# Redesigning a minibinder for UbiX, side chain by side chain

The target is the flavin prenyltransferase UbiX.

Target sequence: MKLVIGITGSTGVIYGIRLLEVLKEKGIETNLVMSEWAKKCIPMETKHDVAYVESLATEVTDENNMAANVSSGSHKTDGMIVIPCTMKTLSSIANGYDETLVARAAGVTIKEVRKLILVARETPLSAIHLENMLKLARLDVVIMPPVTEFYTNPTSIDAMVDHIVGKCLDQFDIEHDLFTRWGSK

Starting binder: SDIEREVQALLDQGYSISEVAEFMIAQALDSFPPDGYPEDLEEIFEALLEILREERRDRRRRHR

Co-folded model of the target and the binder:
Amino acid sequence: MKLVIGITGSTGVIYGIRLLEVLKEKGIETNLVMSEWAKKCIPMETKHDVAYVESLATEVTDENNMAANVSSGSHKTDGMIVIPCTMKTLSSIANGYDETLVARAAGVTIKEVRKLILVARETPLSAIHLENMLKLARLDVVIMPPVTEFYTNPTSIDAMVDHIVGKCLDQFDIEHDLFTRWGSK
Amino acid sequence: SDIEREVQALLDQGYSISEVAEFMIAQALDSFPPDGYPEDLEEIFEALLEILREERRDRRRRHR
């Protein structure tokens, strides 16, 4: 199995880092694409540097390399996860605006009918945000918020991160023990 | 639809559009197994968008 992992610059780069750690532990191949803003967010929001995060991936693709293999439908992958996904990136994907490599790779993923997950949050949601999200949902794109404080009983921030990462893995049928399932016992 | 009714029930309890979106998305994705999630998301976004459009239409009527 091979996944493209996009990390864009917003609060929550820790979700992307944790996903990469879990995927590496499971021996799943990843191609990592980070925006320049995401690279700045990593040392500001976490104890990690960019080199650590890049070491977690099987392959790292520079976001400035628009000729990269992830920009081509002939490069076979099993899908893509953008975690976290900014509203800028979500809007670019919804409107086919391929200015960044993350948006281009996501567009290829949709065109090839491969699974795409966007871990995205916006508060407050406007009609424009909902129109973009609806367009993507009609193309079977999964959009999930990174935090659901009102709807879960998390025991820690780490448990909340693991829950979102686990839901991403569920979409690809990847076995994991990141959270306890209802009725699993 | 059941999704439209649940969205309206949560709004009637005083939750914001954003809170309802996060709750409904989390519920759809917590279903076991992971079947039907994209279709539920489409209905959720449609329901919320129509509510915002109706609020806009109501404000326009009050300003005439």

All structures and binding outcomes described here are computed, and none has been measured.

## The contact faces of helices 2 and 3

Round 1 changes the binder's Leu49 to Arg, and predicted affinity decreases sharply. From helix 3, the leucine rests against the target's Ala127, Leu130 and Glu131. The arginine variant cannot be placed reliably, so its contacts are unknown, but a charged group probably suits this partly nonpolar patch poorly. The starting sequence remains the working design.

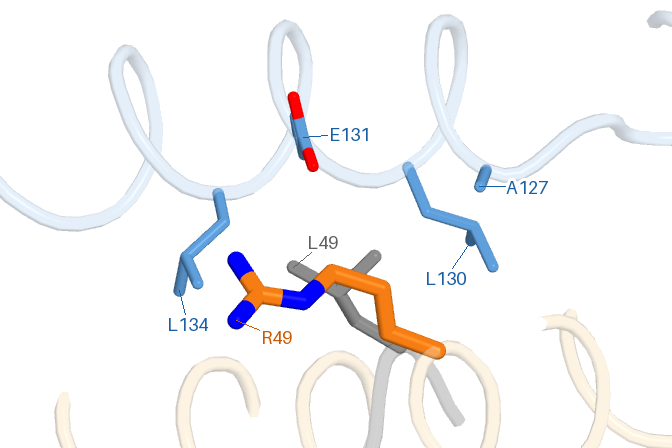
Leu49 to Arg, with the old side chain in gray, the new one in orange and target residues Ala127, Leu130, Glu131 and Leu134 in blue. Throughout, dashed lines are the polar contacts of just the one model drawn; only those that persist from model to model count as bonds in the text.

Round 2 combines Phe23 to Met with Leu49 to Lys, a pair strongly disfavored by the calculation. On helix 2, Met23 keeps the contact with target Tyr151 and adds Phe150. Lys49 holds on to Glu131 but leaves Ala127 and Leu130. Neither change is isolated, though the echo of round 1 suggests that a nearby opposite charge cannot replace leucine's packing.

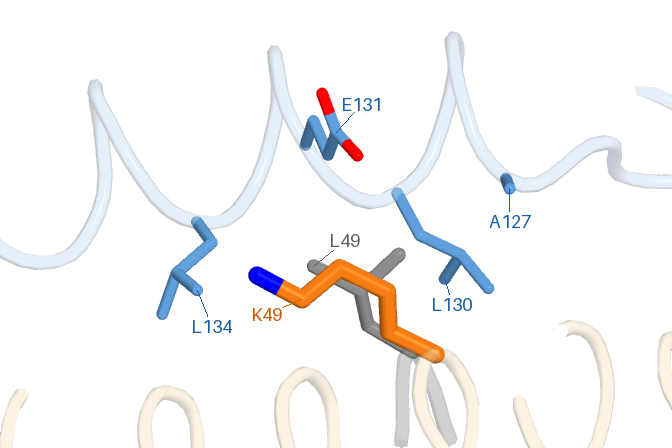
Leu49 to Lys beside target Ala127, Leu130 and Glu131.

In round 3, Phe23 to Asn and Asp30 to Glu leave predicted affinity about level, and neither is kept. Asn23 still meets the target's Tyr151, which binder Gln27 now hydrogen-bonds to. Position 30 trades a salt bridge with target Lys167 for a hydrogen bond to His163, so gains and losses may cancel.

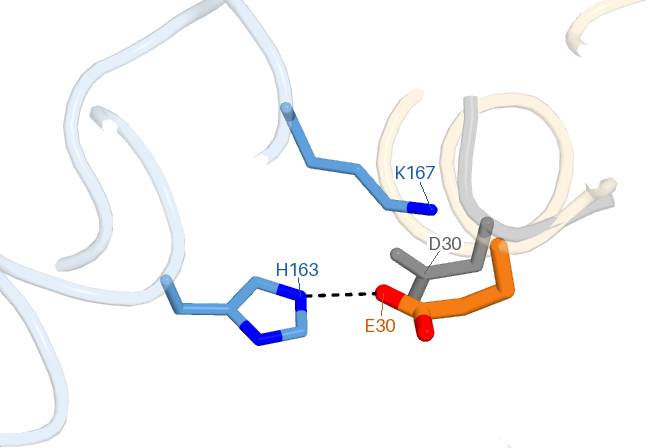
Asp30 to Glu near target His163 and Lys167.

Round 4 tries Glu19 to Met with Phe32 to Tyr, and the prediction hardly moves. Position 19 loses its contact with target Phe150, which therefore seems dispensable. Loop position 32 has no persistent partner with either ring. The working design stays as it is.

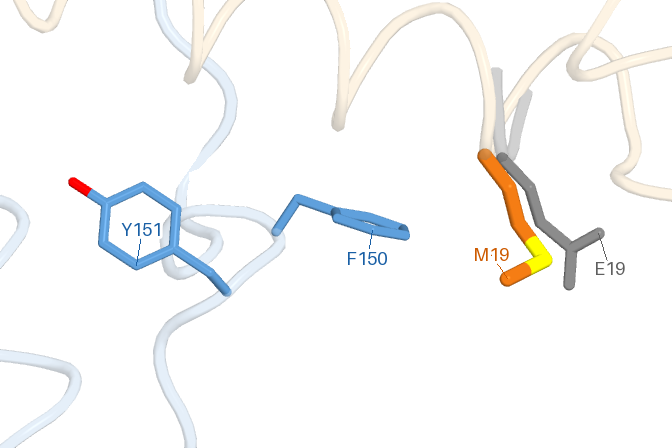
Glu19 to Met near target Phe150 and Tyr151.

Ile25 to Asp, in round 5, underperforms badly in silico. The isoleucine sits on helix 2 against the target's Pro145, while the variant yields no dependable bound structure. A likely reason is the cost of stripping water from a carboxylate to set it against a nonpolar ring.

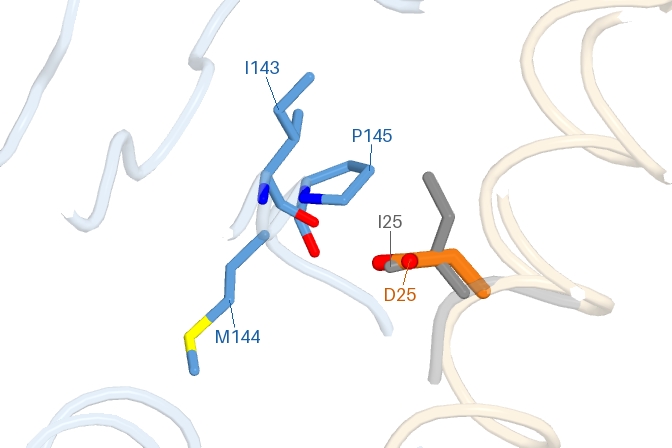
Ile25 to Asp beside target Ile143, Met144 and Pro145.

Round 6 changes Ala26 to Met, and predicted affinity increases. Alanine contacts the target's Thr148, whereas methionine reaches Pro145 and Ile164. Its long, flexible side chain appears to cover hydrophobic surface that a methyl group cannot reach. Met26 joins the working design.

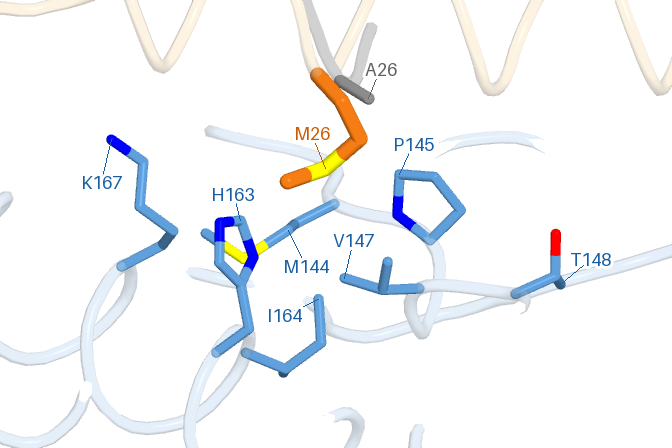
Ala26 to Met among target Pro145, Thr148 and Ile164.

Round 7 pairs Met26 to Trp with Phe45 to Arg and comes out far behind in the prediction. In the working design, Met26 lies against target Pro145 and Ile164, while Phe45 on helix 3 nestles among Met133, Leu134, Ala137 and Ile143. No trustworthy pose emerges for the variant. Either a rigid indole at the first site or a charge in the second, hydrophobic one could be responsible.

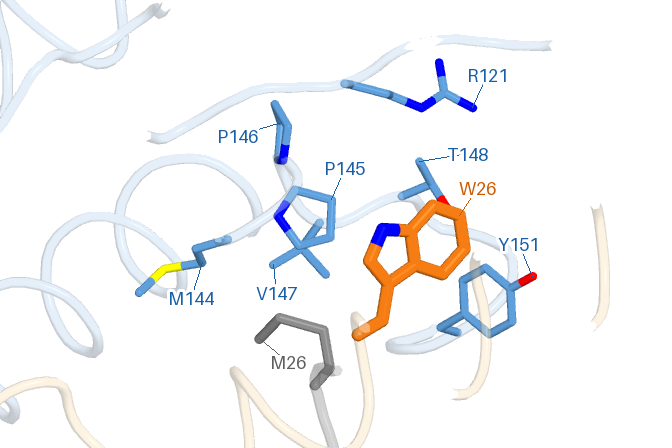
Met26 to Trp, laid onto the earlier design's pose, near target Met144, Pro145 and Thr148.

## Helix 3 and the loop leading into it

Round 8 brings Tyr37 to Trp and Leu49 to Glu, which together are expected to reduce affinity greatly. Tyr37 hydrogen-bonds to the backbone of target Ala137 and leans on Asp140 and Val142; tryptophan makes no lasting contact. Glu49 gives up Ala127 and Leu130 and puts its negative charge near the target's Glu131. Both changes may hurt, and charges of either sign now look unsuited to position 49.

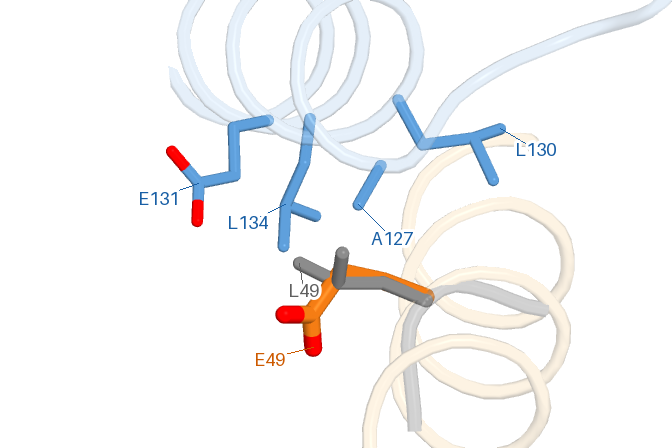
Leu49 to Glu beside target Ala127, Leu130 and Glu131.

With Asp30 to Glu and Pro38 to Gln, round 9 is strongly favored by the calculation. Position 30 exchanges its salt bridge to target Lys167 for a hydrogen bond made through its own backbone. Pro38 lies against target Val142, whereas Gln38 only grazes Asp140. Elsewhere, binder Leu29 picks up Val142 and binder Phe32 settles against Asp170 and Arg181, although binder Glu42 loses its Leu134 contact and its salt bridge to Arg138.

Removing a proline near the start of helix 3 may let the neighboring loop fit more closely, but the two changes arrive together, so neither can take the credit. Both enter the working design.

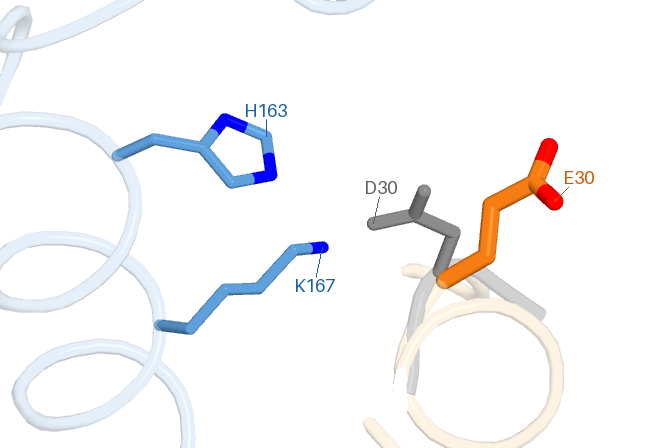
Asp30 to Glu with target His163 and Lys167.

Round 10 changes Glu46 to Pro, and predicted affinity decreases steeply. Contact with the target's Leu134 survives, but the salt bridge to Arg138 is gone. Proline also lacks the backbone NH that a helix uses for hydrogen bonding, so it probably distorts helix 3 right beside Phe45.

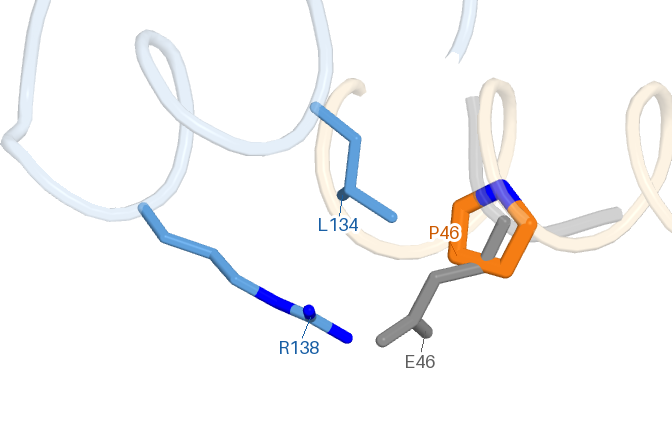
Glu46 to Pro beside target Leu134 and Arg138.

## Facing the target's Leu125 loop and Ile143 strand

Round 11 introduces Ala21 to Trp and Ser31 to Leu, and the variant underperforms by a wide margin in silico. Ala21 on helix 2 merely brushes the target's Leu125, while tryptophan presses against Arg121, Leu125, Met133 and Pro145. Loop position 31 has no regular target contact before or after.

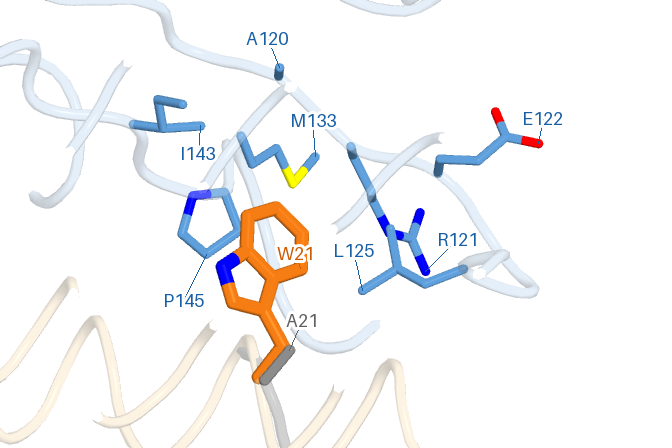
Ala21 to Trp among target Arg121, Leu125, Met133 and Pro145.

Round 12 makes Ala21 to Trp alone, and it too is heavily disfavored by the calculation, so the tryptophan is enough to cause a large drop. The ring makes the same contacts, while binder Leu29, Glu30 and Pro34 lose their links to target Val142, Lys167 and Asp170, respectively. It may act as a wedge, gaining local contact at the expense of the fit farther along.

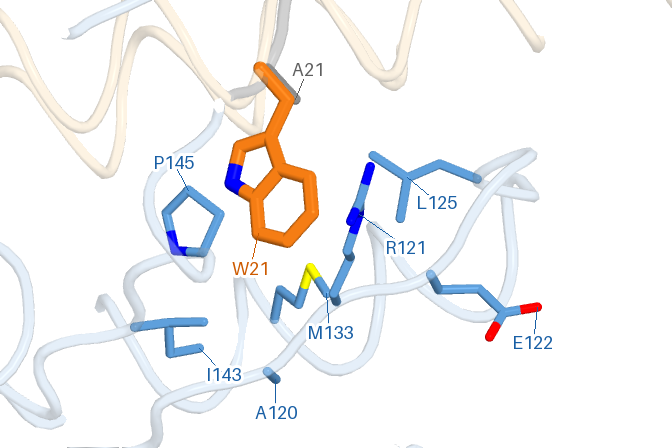
Ala21 to Trp as a single change, with target Arg121, Leu125, Met133 and Pro145.

Leu41 to Tyr, in round 13, comes out far behind in the prediction. This helix 3 leucine only skims target Ala137 and the stretch from Val141 to Ile143. Tyrosine sits against Ala137 and hydrogen-bonds to the Ile143 backbone, but binder Ser18 and Glu30 lose hydrogen bonds, and Phe32 parts from target Arg181. Again, extra bulk may shift how the whole binder sits.

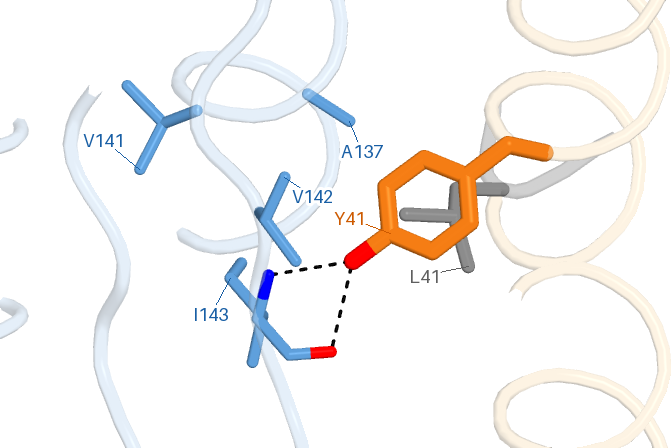
Leu41 to Tyr near target Ala137, Val142 and Ile143.

## Along the edge of helix 2

Round 14 tests Glu22 to Asp with Tyr37 to Phe, and predicted affinity is essentially unchanged. The shorter acid preserves both the salt bridge to target Arg121 and the contact with Pro145. Phe37 stays on Val142 but, lacking a hydroxyl, gives up hydrogen bonds to Lys115 and Gln171. The charge at 22 and the ring at 37 may be the features that matter. Neither change is carried forward.

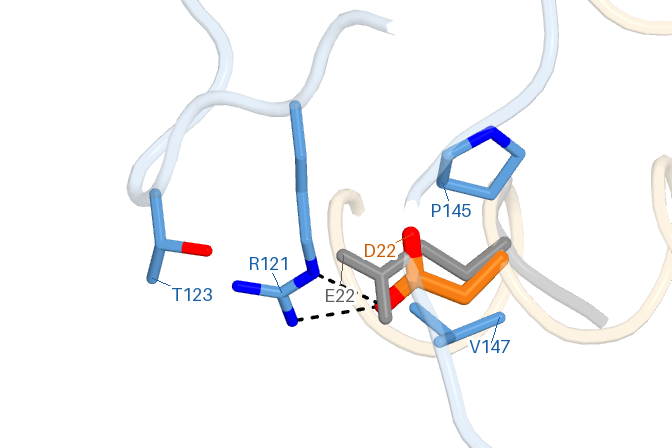
Glu22 to Asp beside target Arg121 and Pro145.

In round 15, Phe23 to Ile performs on a par with the working design in silico and is not adopted. By now the phenylalanine has no stable target contact, and isoleucine only just reaches target Tyr151, which fits a peripheral role for this position.

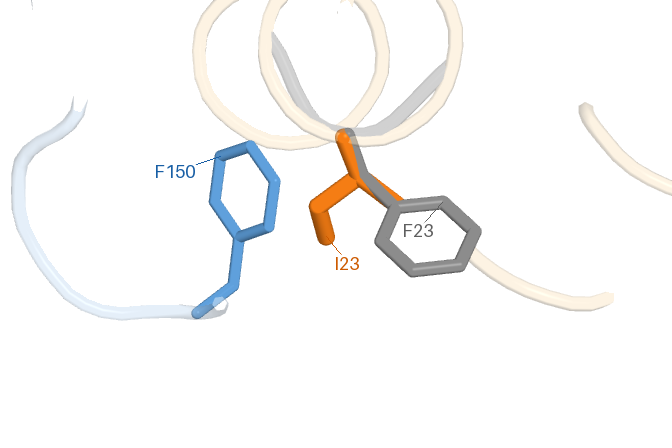
Phe23 to Ile near target Phe150.

Round 16 changes Glu30 to Arg, and the calculation shows no real preference. The backbone hydrogen bond to target Lys167 gives way to glancing contact with Lys167 and Trp182. New hydrogen bonds from binder Tyr37 and Gln38 to the target backbone may offset losses at Ile17, Ser18 and Leu29. A negative charge at 30 seems unnecessary, but the working design keeps its glutamate.

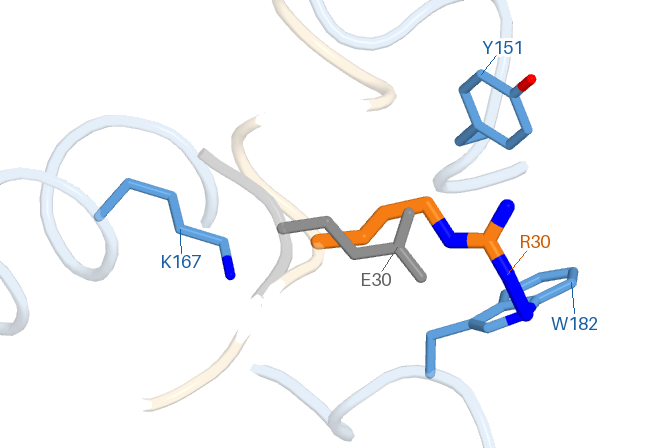
Glu30 to Arg near target Lys167 and Trp182.

## Around the target's Leu130, Leu134 and Met144

Round 17 combines Glu46 to Ala with Leu52 to Ala, and the pair is expected to reduce affinity. Ala46 still touches target Leu134 but cannot form the salt bridge to Arg138, which binder Glu42 takes up. Leu52 spans target Ser126, Ala127 and Leu130, whereas alanine reaches only Ala127. Either loss could contribute. The penalty is milder than in round 10, suggesting that proline at 46 costs more than a salt bridge.

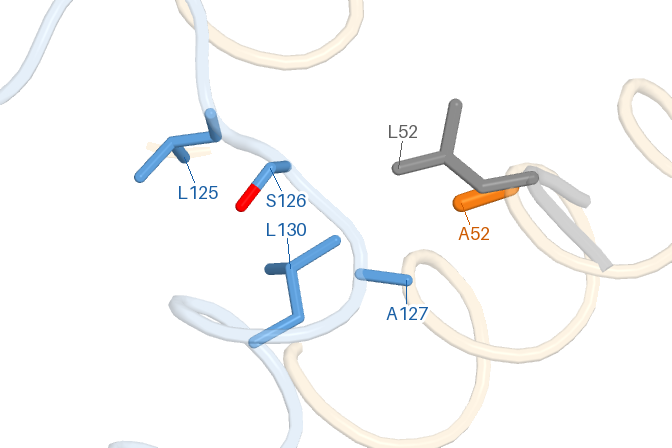
Leu52 to Ala beside target Ser126, Ala127 and Leu130.

Round 18 makes Leu29 to Tyr and Phe45 to His, and predicted affinity decreases sharply. Leu29 lies across target Val142 and Met144, with its backbone hydrogen-bonded to Lys167, and Phe45 occupies the patch formed by Met133, Leu134, Ala137 and Ile143. The variant's placement is too uncertain for its contacts to explain the result. Tyrosine may crowd the first site, or the smaller, more polar histidine may fill the second poorly.

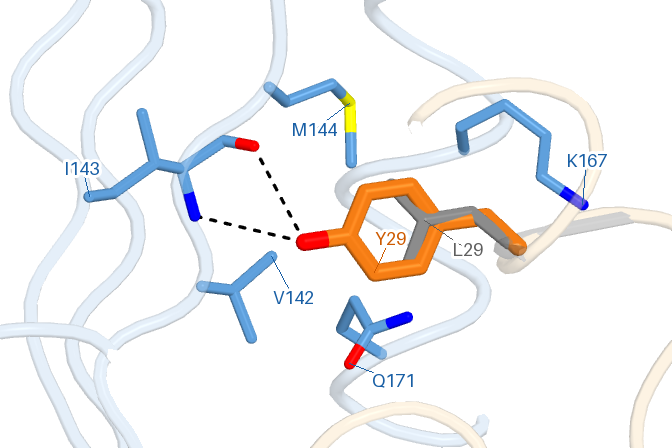
Leu29 to Tyr near target Val142, Met144 and Lys167.

## The whole interface

The best design in the prediction is the one from round 9. It carries Ala26 to Met, Asp30 to Glu and Pro38 to Gln, has a confidently modelled interface, and far outperforms the starting binder in silico.

Final binder: SDIEREVQALLDQGYSISEVAEFMIMQALESFPPDGYQEDLEEIFEALLEILREERRDRRRRHR

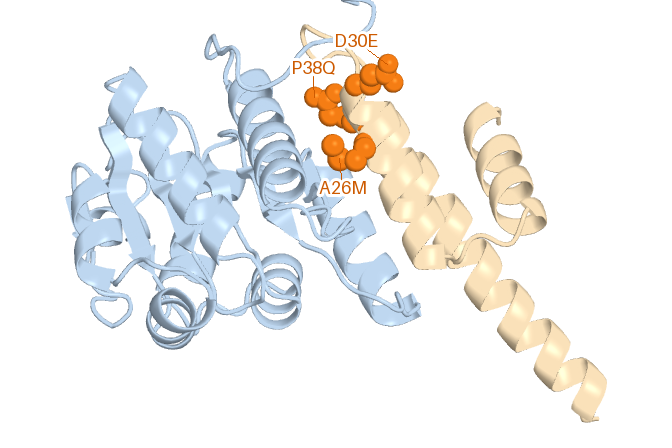
The final complex, with the target in pale blue, the binder in pale orange and side chains that differ from the start as orange spheres.

Against UbiX, the predictions favor a hydrophobic face spread over two binder helices. On helix 2, that means Ile25, Met26 and Leu29 against the target's Val142, Met144, Pro145 and Ile164, with the reach of methionine preferred to alanine at 26. On helix 3, it means a nonpolar ring at 45 and leucine-sized side chains at 49 and 52, along the target helix from Ala127 to Ala137. The evidence for 29, 45 and 52 comes only from paired changes and is less certain.

Around this core, the favored design sets acids at 22 and 46 opposite target Arg121 and Arg138, and rests its Phe32 loop against Asp170 and Arg181. Binder positions 19, 23 and 30 appear more tolerant. The predictions argue against charge at 25 or 49, proline at 46, and large aromatic rings at 21 or 41, even when those rings add contacts of their own.